The target is a CUB domain of the Drosophila melanogaster cubilin homolog.

Target sequence: CGSIYNALSGKFTSPYYPASYPPNIECLWLLEASMGNSLSLTLESMDLEKSESCNRDYLEVREESESGQLIGVYCGNEVPGVIHSRGAIWMKFKSDDDNVGEGFMASYNYE

Starting antibody Fv, numbered sequentially along each chain: VH: QVQLVQSGAEVKKPGASVKVSCKAFGYTFTVYAIHWVRQAPGQGLEWVGWIYLINGATNYAQKFQGRVTMTRDTSISTAYMELSRLRSDDTAVYYCARIDPEIFFIDIWGQGTMVTVSS VL: DIQMTQSPSSVSASVGDRVTIACRASESVFEDLNWYQQRPGKAPQLLIYAASNLQSGVPSRFSGSGSGTDFTLTINSLQPEDFATYYCQQDWLSTVTFGGGTKLEIK

Modelled complex:
Amino acid sequence: CGSIYNALSGKFTSPYYPASYPPNIECLWLLEASMGNSLSLTLESMDLEKSESCNRDYLEVREESESGQLIGVYCGNEVPGVIHSRGAIWMKFKSDDDNVGEGFMASYNYE
Amino acid sequence: QVQLVQSGAEVKKPGASVKVSCKAFGYTFTVYAIHWVRQAPGQGLEWVGWIYLINGATNYAQKFQGRVTMTRDTSISTAYMELSRLRSDDTAVYYCARIDPEIFFIDIWGQGTMVTVSS
Amino acid sequence: DIQMTQSPSSVSASVGDRVTIACRASESVFEDLNWYQQRPGKAPQLLIYAASNLQSGVPSRFSGSGSGTDFTLTINSLQPEDFATYYCQQDWLSTVTFGGGTKLEIK
């Protein structure tokens, strides 16, 4: 699951959204930014199993790549404010082997 | 080897029901959805619905709502589709299909089950 | 339900030709658009997922493009084994609709 996106805007979801996401998955997205454009990412909905330090089911968001600057790690059902990056956005969704939620819907736009 | 094996062909009369089985081999059955898709002779593909195997949640195409029931028996890695109140335009090959575990799109299809509804 | 319209419904082409098949959704499905090949008497096989990604084992002469409502499948340098029917399929928000199919006949 996951994909590489390079359109001016788009939306994507966890697997099976709005039904429950599967346990034990890892999904990767790369939101590419052409010619140095900035991006914004909005979590329009989120219902991930809440855990201490979001170490069970979570969304991890970074600038550019898996090794890029960490923007944040999110779980539960309280969405963060709009996420901004001067370039590409890398995102990982991971679920563990128990309790699941409805997942998430995200949108992105070039700025 | 990942494989879906379906039950054999069925001949039914109008008004009857049919239950098609789909047995999975070579992967962990319970973490994925099974889709059911049919194809009338000489016609295109038509989605019937899916069943989420971990919890049994279903989603049916509007056309089949009220006539189709999808179930699973996780102890034998088998999904079922039952279609009731059959009519002649339900004559079709019925496929089950699974979701690829890495891309989460349908990748493996069963061999198909021909259901013929005739008086 | 989201309706998927394919065009053309059939096409005849020669080996070596470039063929383009179009698919239009009645409302945006973003990138949740897949392409399947079905040879006569066989179950369908996935070619392209998420608009433009080649499934493992699919020859590079196949490509997909588009987003939102308008999508294309392109076959460069058509081969004899490409005789088949092609379907687009959307699954935005876990509901599924197939296009009507495009039958590709090799001259």
């Amino acid at each position: 699951c996951g994909s590489i996106y390079n359109a001016l805007s788009g939306k994507f979801t966890s697997p099976y959204y709005p039904a429950s996401y599967p346990p034990n998955i890892e999904c990767l997205w790369l939101l590419e930014a052409s010619m140095g454009n900035s991006l914004s990412l909005t979590l329009e909905s989120m219902d991930l199993e809440k855990s201490e330090s979001c170490n069970r089911d979570y969304l991890e968001v970074r600038e550019e790549s898996e090794s890029g600057q960490l923007i944040g790690v999110y779980c539960g059902n309280e969405v963060p404010g709009v996420i901004h990056s001067r370039g590409a956005i890398w995102m990982k969704f991971k679920s563990d082997d128990d309790n699941v939620g409805e997942g998430f819907m995200a949108s992105y736009n070039y700025e | 080897q990942v494989q879906l094996v379906q039950s054999g062909a069925e001949v039914k009369k109008p008004g009857a029901s049919v239950k098609v089985s789909c047995k999975a081999f070579g992967y962990t059955f319970t973490v994925y959805a099974i889709h059911w898709v049919r194809q009338a002779p000489g016609q295109g593909l038509e989605w019937v619905g899916w069943i989420y195997l971990i919890n049994g949640a279903t989603n049916y195409a509007q056309k089949f709502q009220g006539r189709v029931t999808m179930t699973r028996d996780t102890s034998i890695s088998t999904a079922y589709m039952e279609l009731s109140r059959l009519r002649s335009d339900d004559t079709a090959v019925y496929y089950c299909a699974r979701i690829d575990p890495e891309i989460f799109f349908i990748d493996i299809w069963g061999q198909g089950t021909m259901v013929t509804v005739s008086s | 339900d989201i309706q998927m319209t394919q065009s053309p419904s059939s096409v005849s082409a020669s080996v070596g030709d470039r063929v383009t098949i179009a698919c239009r959704a009645s409302e945006s499905v973003f990138e949740d658009l897949n392409w399947y090949q079905q040879r006569p008497g066989k179950a369908p096989q996935l070619l392209i997922y998420a608009a433009s990604n080649l499934q493992s084992g699919v020859p590079s002469r196949f490509s997909g493009s588009g987003s939102g409502t308008d999508f294309t499948l392109t076959i460069n340098s058509l081969q004899p084994e490409d005789f088949a029917t092609y379907y687009c399929q959307q699954d935005w928000l876990s509901t599924v609709t197939f296009g009507g199919g495009t039958k590709l006949e090799i001259k």

All structures and outcomes here are predicted by a model, and none has been checked by experiment.

Trial 1 is heavy V31G/Y52W. V31 only grazes target P22, while Y52 lies against target Y16 and S20 and hydrogen-bonds to the backbone of S20 and Y21. The variant scores far below the parent sequence, the best design so far. The model cannot place it reliably on the target. The larger indole may crowd the target loop, or glycine may loosen CDR-H1, but the two effects cannot be separated.

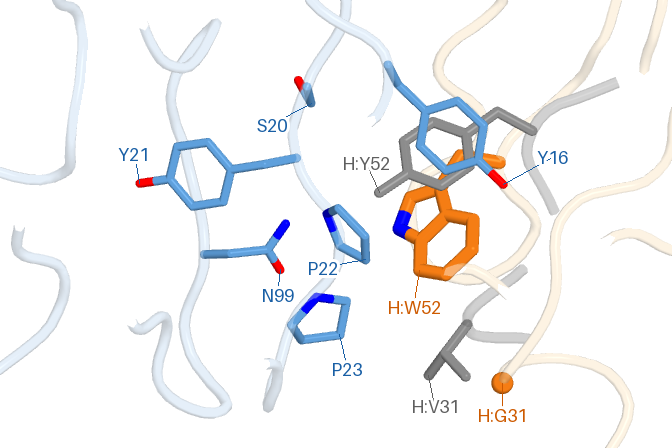
Heavy V31G/Y52W near target Y16, S20, Y21 and P22, with old side chains in gray, new ones in orange and target residues in blue. Each close-up shows one of several predicted models, with close polar atoms joined by dashes; some don't hold up in repeat predictions, and the text doesn't count them.

Trial 2 is heavy F104L, in CDR-H3. The phenyl ring sits among target C1, P15, Y16, P22 and I25. Leucine ranks far worse, and no dependable binding geometry emerges. Although hydrophobic, it probably lacks the flat surface needed to cover this patch of proline and tyrosine rings.

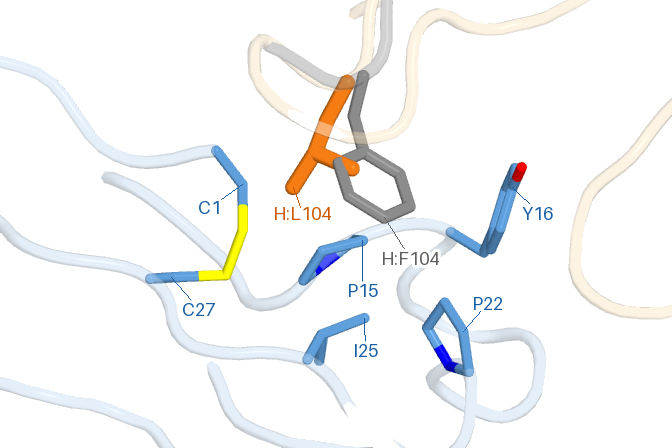
Heavy F104L laid onto the parent pose, among target C1, P15, Y16, P22 and I25.

Trial 3, light S94K, replaces a CDR-L3 serine that hydrogen-bonds to the backbone of target Y16 and Y17. The substitution is expected to reduce affinity sharply. The modelled complex is too uncertain to show new contacts. A short hydroxyl can approach the target's main chain closely, and a long, charged lysine likely cannot fit the same space.

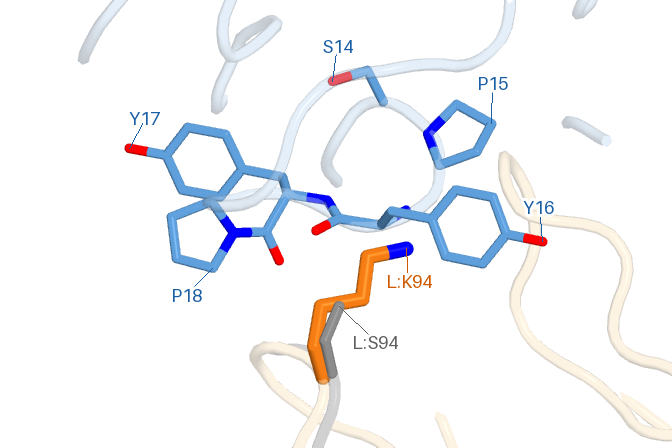
Light S94K overlaid on the parent pose, beside target P15, Y16, Y17 and P18.

Trial 4 is heavy I103E/F104W. I103 brushes target C1, and F104 covers the patch around target P15, Y16 and P22. The pair comes out far behind in the prediction, with no trustworthy placement. Tryptophan may be too large for the patch, and glutamate may put a charge too near a nonpolar surface. Either could be responsible.

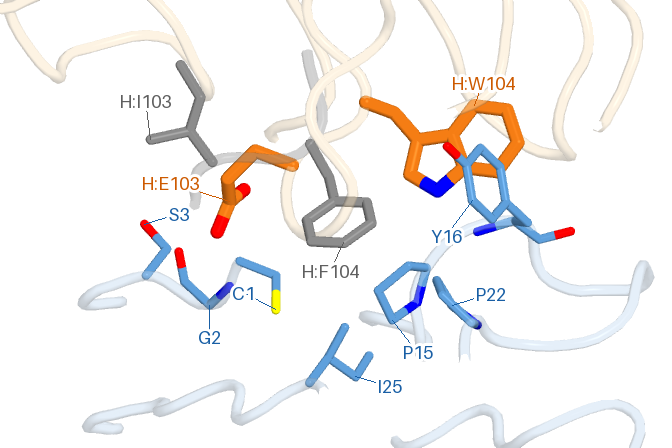
Heavy I103E/F104W laid onto the parent pose, with target C1, P15, Y16, P22 and I25.

Trial 5 is heavy Y32D/Y52F. Y32, in CDR-H1, has marginal contact with target Y16. Y52 rests on target Y16 and S20 and bonds to the backbone of S20 and Y21. The variant ranks about level with the parent sequence, which is kept. D32 remains at the fringe of target Y16, while F52 loses the hydrogen bonds, keeps the ring contacts and adds target P22. The hydroxyl therefore seems dispensable, although the two substitutions could be offsetting each other.

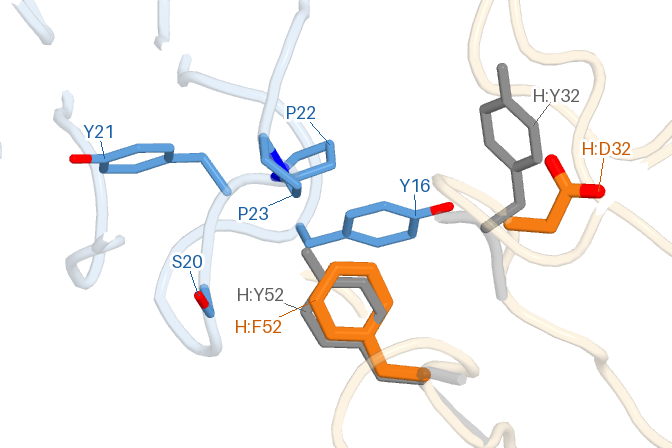
Heavy Y32D/Y52F beside target Y16, S20, Y21 and P22.

Trial 6, heavy I103W, changes only the CDR-H3 isoleucine that skims target C1. It scores far below the parent sequence, and the model finds no convincing complex. Losing so faint a contact would hardly explain this. The bulky indole may instead clash or distort the loop that presents heavy F104.

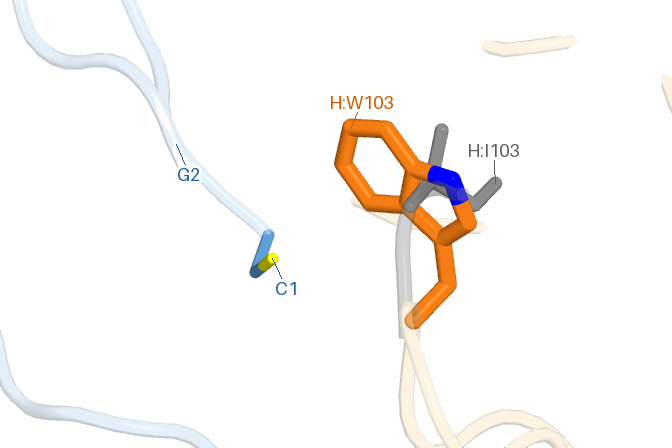
Heavy I103W next to target C1 and G2.

Trial 7 is heavy A57Q, at a CDR-H2 position with no consistent target contact. The variant ranks better and becomes the parent sequence. Q57 now reaches target A19, which heavy W50 also touches. The longer side chain probably bridges a gap that alanine cannot span, extending the edge of the interface.

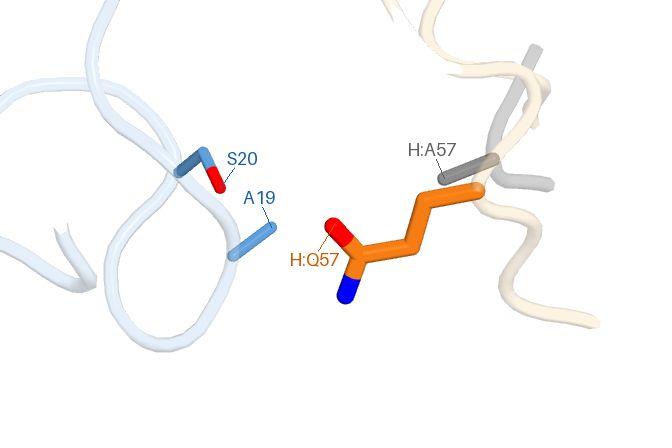
Heavy A57Q with target A19 and S20.

Trial 8 is light F30I, in CDR-L1, where the ring lies over target G10 and K11. It comes out behind in the prediction. I30 retains only K11. Elsewhere, light E31 loses target Y5, light W92 loses target F12, and the heavy A33 backbone loses its hydrogen bond to target Y16. A flat ring probably suits the exposed backbone at a glycine better than a branched chain does, and the scattered losses suggest a shift of the whole Fv.

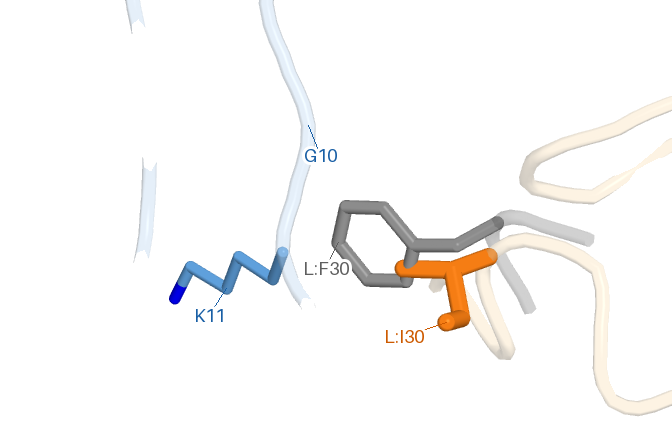
Light F30I beside target G10 and K11.

Trial 9, light W92F, shrinks a CDR-L3 ring that spans target K11, F12 and T13 in the current parent sequence. The substitution is expected to reduce affinity. F92 makes no lasting contact with the target. Aromatic character alone seems insufficient, and reaching this strand likely takes the full size of the indole.

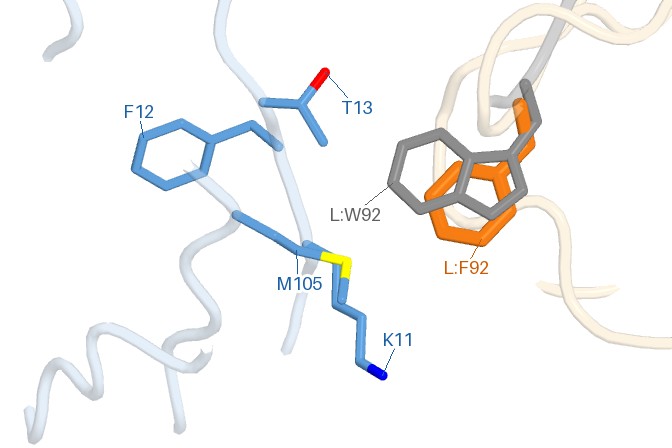
Light W92F near target K11, F12, T13 and M105.

Trial 10 is heavy Y32S, removing a ring that only just meets target Y16. It scores above the parent sequence and is carried forward with heavy A57Q. S32 is similarly peripheral, but heavy W50 gains contact with target Y16. Hydrogen bonds are lost between the heavy A33 backbone and target Y16, and between heavy Y52 and the target Y21 backbone. A smaller residue may let target Y16 settle against W50. Size is unlikely to be the whole explanation, since aspartate here brings no gain alongside Y52F.

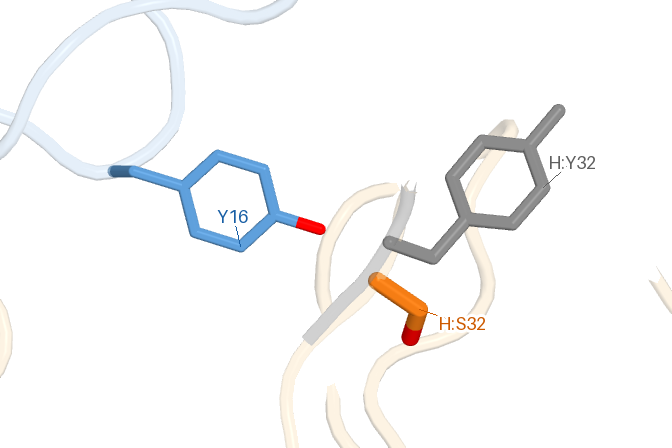
Heavy Y32S next to target Y16.

Trial 11 is heavy V31R, at a CDR-H1 valine that now grazes target Y16. The ranking is essentially unchanged, so valine stays. R31 hydrogen-bonds through its own backbone to target Y16 and also bonds to the backbone of target P23. The cost of desolvating and ordering a flexible arginine may cancel what these bonds provide.

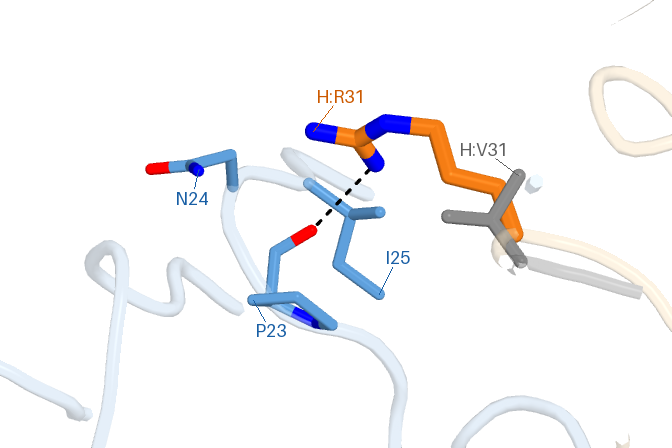
Heavy V31R near target P23, N24 and I25.

Trial 12 is heavy P101L/F105K. Neither CDR-H3 residue has a persistent contact with the target. The pair comes out ahead in the prediction, and both substitutions join the parent sequence. L101 lightly brushes target Y16, while K105 still makes no regular contact, so the interface explains little of the gain. A change in loop shape or solvent exposure is possible, and neither substitution can be credited alone.

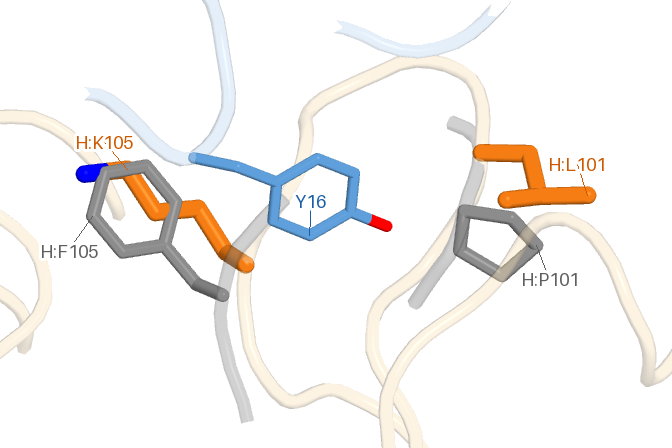
Heavy P101L/F105K with target Y16.

Trial 13 is heavy I103L. In this parent sequence, the isoleucine has no stable contact with the target. The variant ranks worse. Leucine makes none either, so contacts do not account for the result. Given the outcome with tryptophan, the compact, beta-branched isoleucine may help hold CDR-H3 in shape.

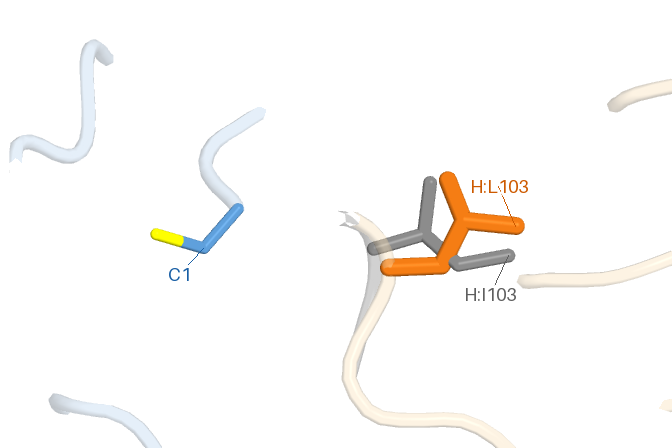
Heavy I103L near target C1.

Trial 14 is heavy F104L/light E31T. F104 now nestles against target C1, P15, Y16 and P22, and E31 lies against target Y5. The variant scores far below the parent sequence. L104 keeps C1 and P15 but loses Y16 and P22, and T31 scarcely reaches Y5. Trial 2 suggests that losing the phenyl ring could explain much of the drop, while the share due to threonine is unknown.

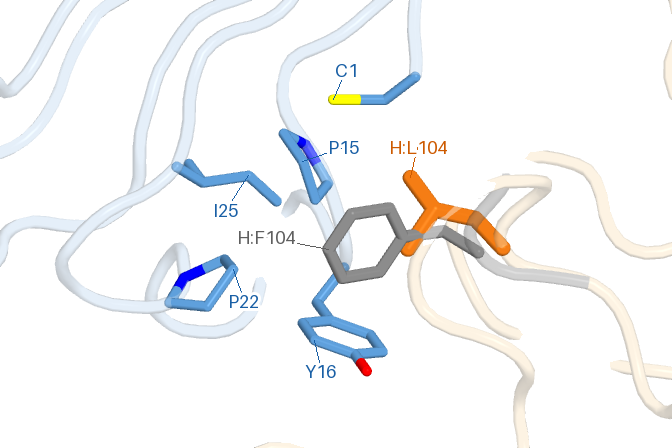
Heavy F104L among target C1, P15, Y16, P22 and I25.

Trial 15, heavy W50R/Y52I, replaces two CDR-H2 aromatics. W50 contacts target Y16 and A19, while Y52 contacts target Y16 and S20 and bonds to the S20 backbone. The pair is expected to reduce affinity greatly. The model cannot settle on a bound arrangement. Removing both rings probably strips away much of the surface that cradles this target loop, though neither substitution is tested alone.

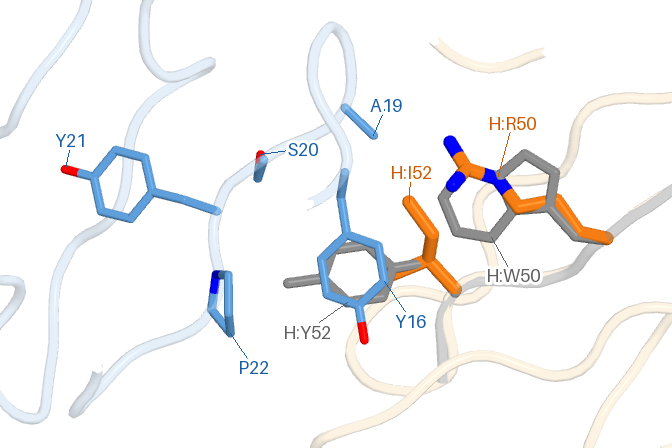
Heavy W50R/Y52I overlaid on the parent pose, beside target Y16, A19 and S20.

Trial 16 is heavy S32G, at the serine on the fringe of target Y16. It comes out behind in the prediction, and serine is retained. G32 still grazes target Y16, but heavy W50 loses its contact with that residue. Glycine may make CDR-H1 too flexible to support the arrangement seen with serine.

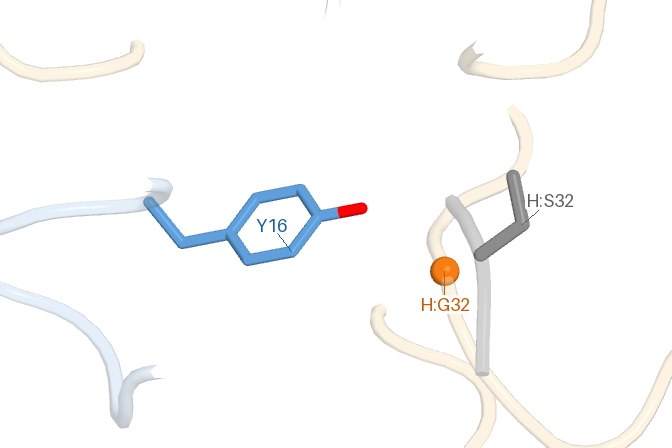
Heavy S32G next to target Y16.

The best design overall is that of trial 12, carrying heavy Y32S/A57Q/P101L/F105K with an unchanged light chain. It ranks far better than the starting Fv, and its interface is predicted with confidence.

Final sequence: VH: QVQLVQSGAEVKKPGASVKVSCKAFGYTFTVSAIHWVRQAPGQGLEWVGWIYLINGQTNYAQKFQGRVTMTRDTSISTAYMELSRLRSDDTAVYYCARIDLEIFKIDIWGQGTMVTVSS VL: DIQMTQSPSSVSASVGDRVTIACRASESVFEDLNWYQQRPGKAPQLLIYAASNLQSGVPSRFSGSGSGTDFTLTINSLQPEDFATYYCQQDWLSTVTFGGGTKLEIK

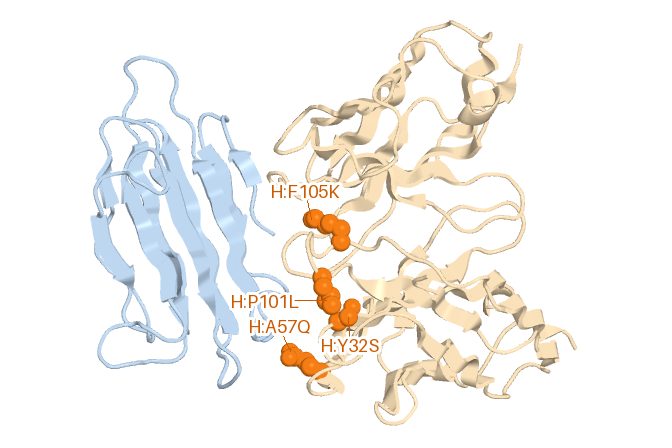
The final complex, with the target in pale blue, the binder in pale orange and the side chains of heavy Y32S/A57Q/P101L/F105K as orange spheres.

The predictions favor a binder that surrounds the target loop from P15 to P23, especially Y16, with aromatic and nonpolar side chains. Heavy 104 does best as phenylalanine, covering target C1, P15, Y16 and P22. Rings are also favored at heavy 50 and 52, where the Y52 hydroxyl appears optional, and glutamine at heavy 57 extends the surface against target A19. Heavy I54 and I99, the heavy E102 backbone and light L93 also make modelled contacts, but no trial varies them.

On the light chain, the predictions favor broad rings against the target strand from G10 to T13, with phenylalanine at 30 and tryptophan at 92. A small hydrogen-bonding serine at light 94 suits the backbone of target Y16 and Y17. Positions with little direct contact matter too: serine is preferred at heavy 32, isoleucine at heavy 103, and heavy L101 and K105 as a pair.

The predictions argue against trading the interface rings for aliphatic side chains, shrinking light W92, putting lysine at light 94 or tryptophan at heavy 103, and reducing heavy 32 to glycine. Extra hydrogen bonds alone do not ensure a better rank, and the favored designs keep their aromatic contacts while changing the residues around them.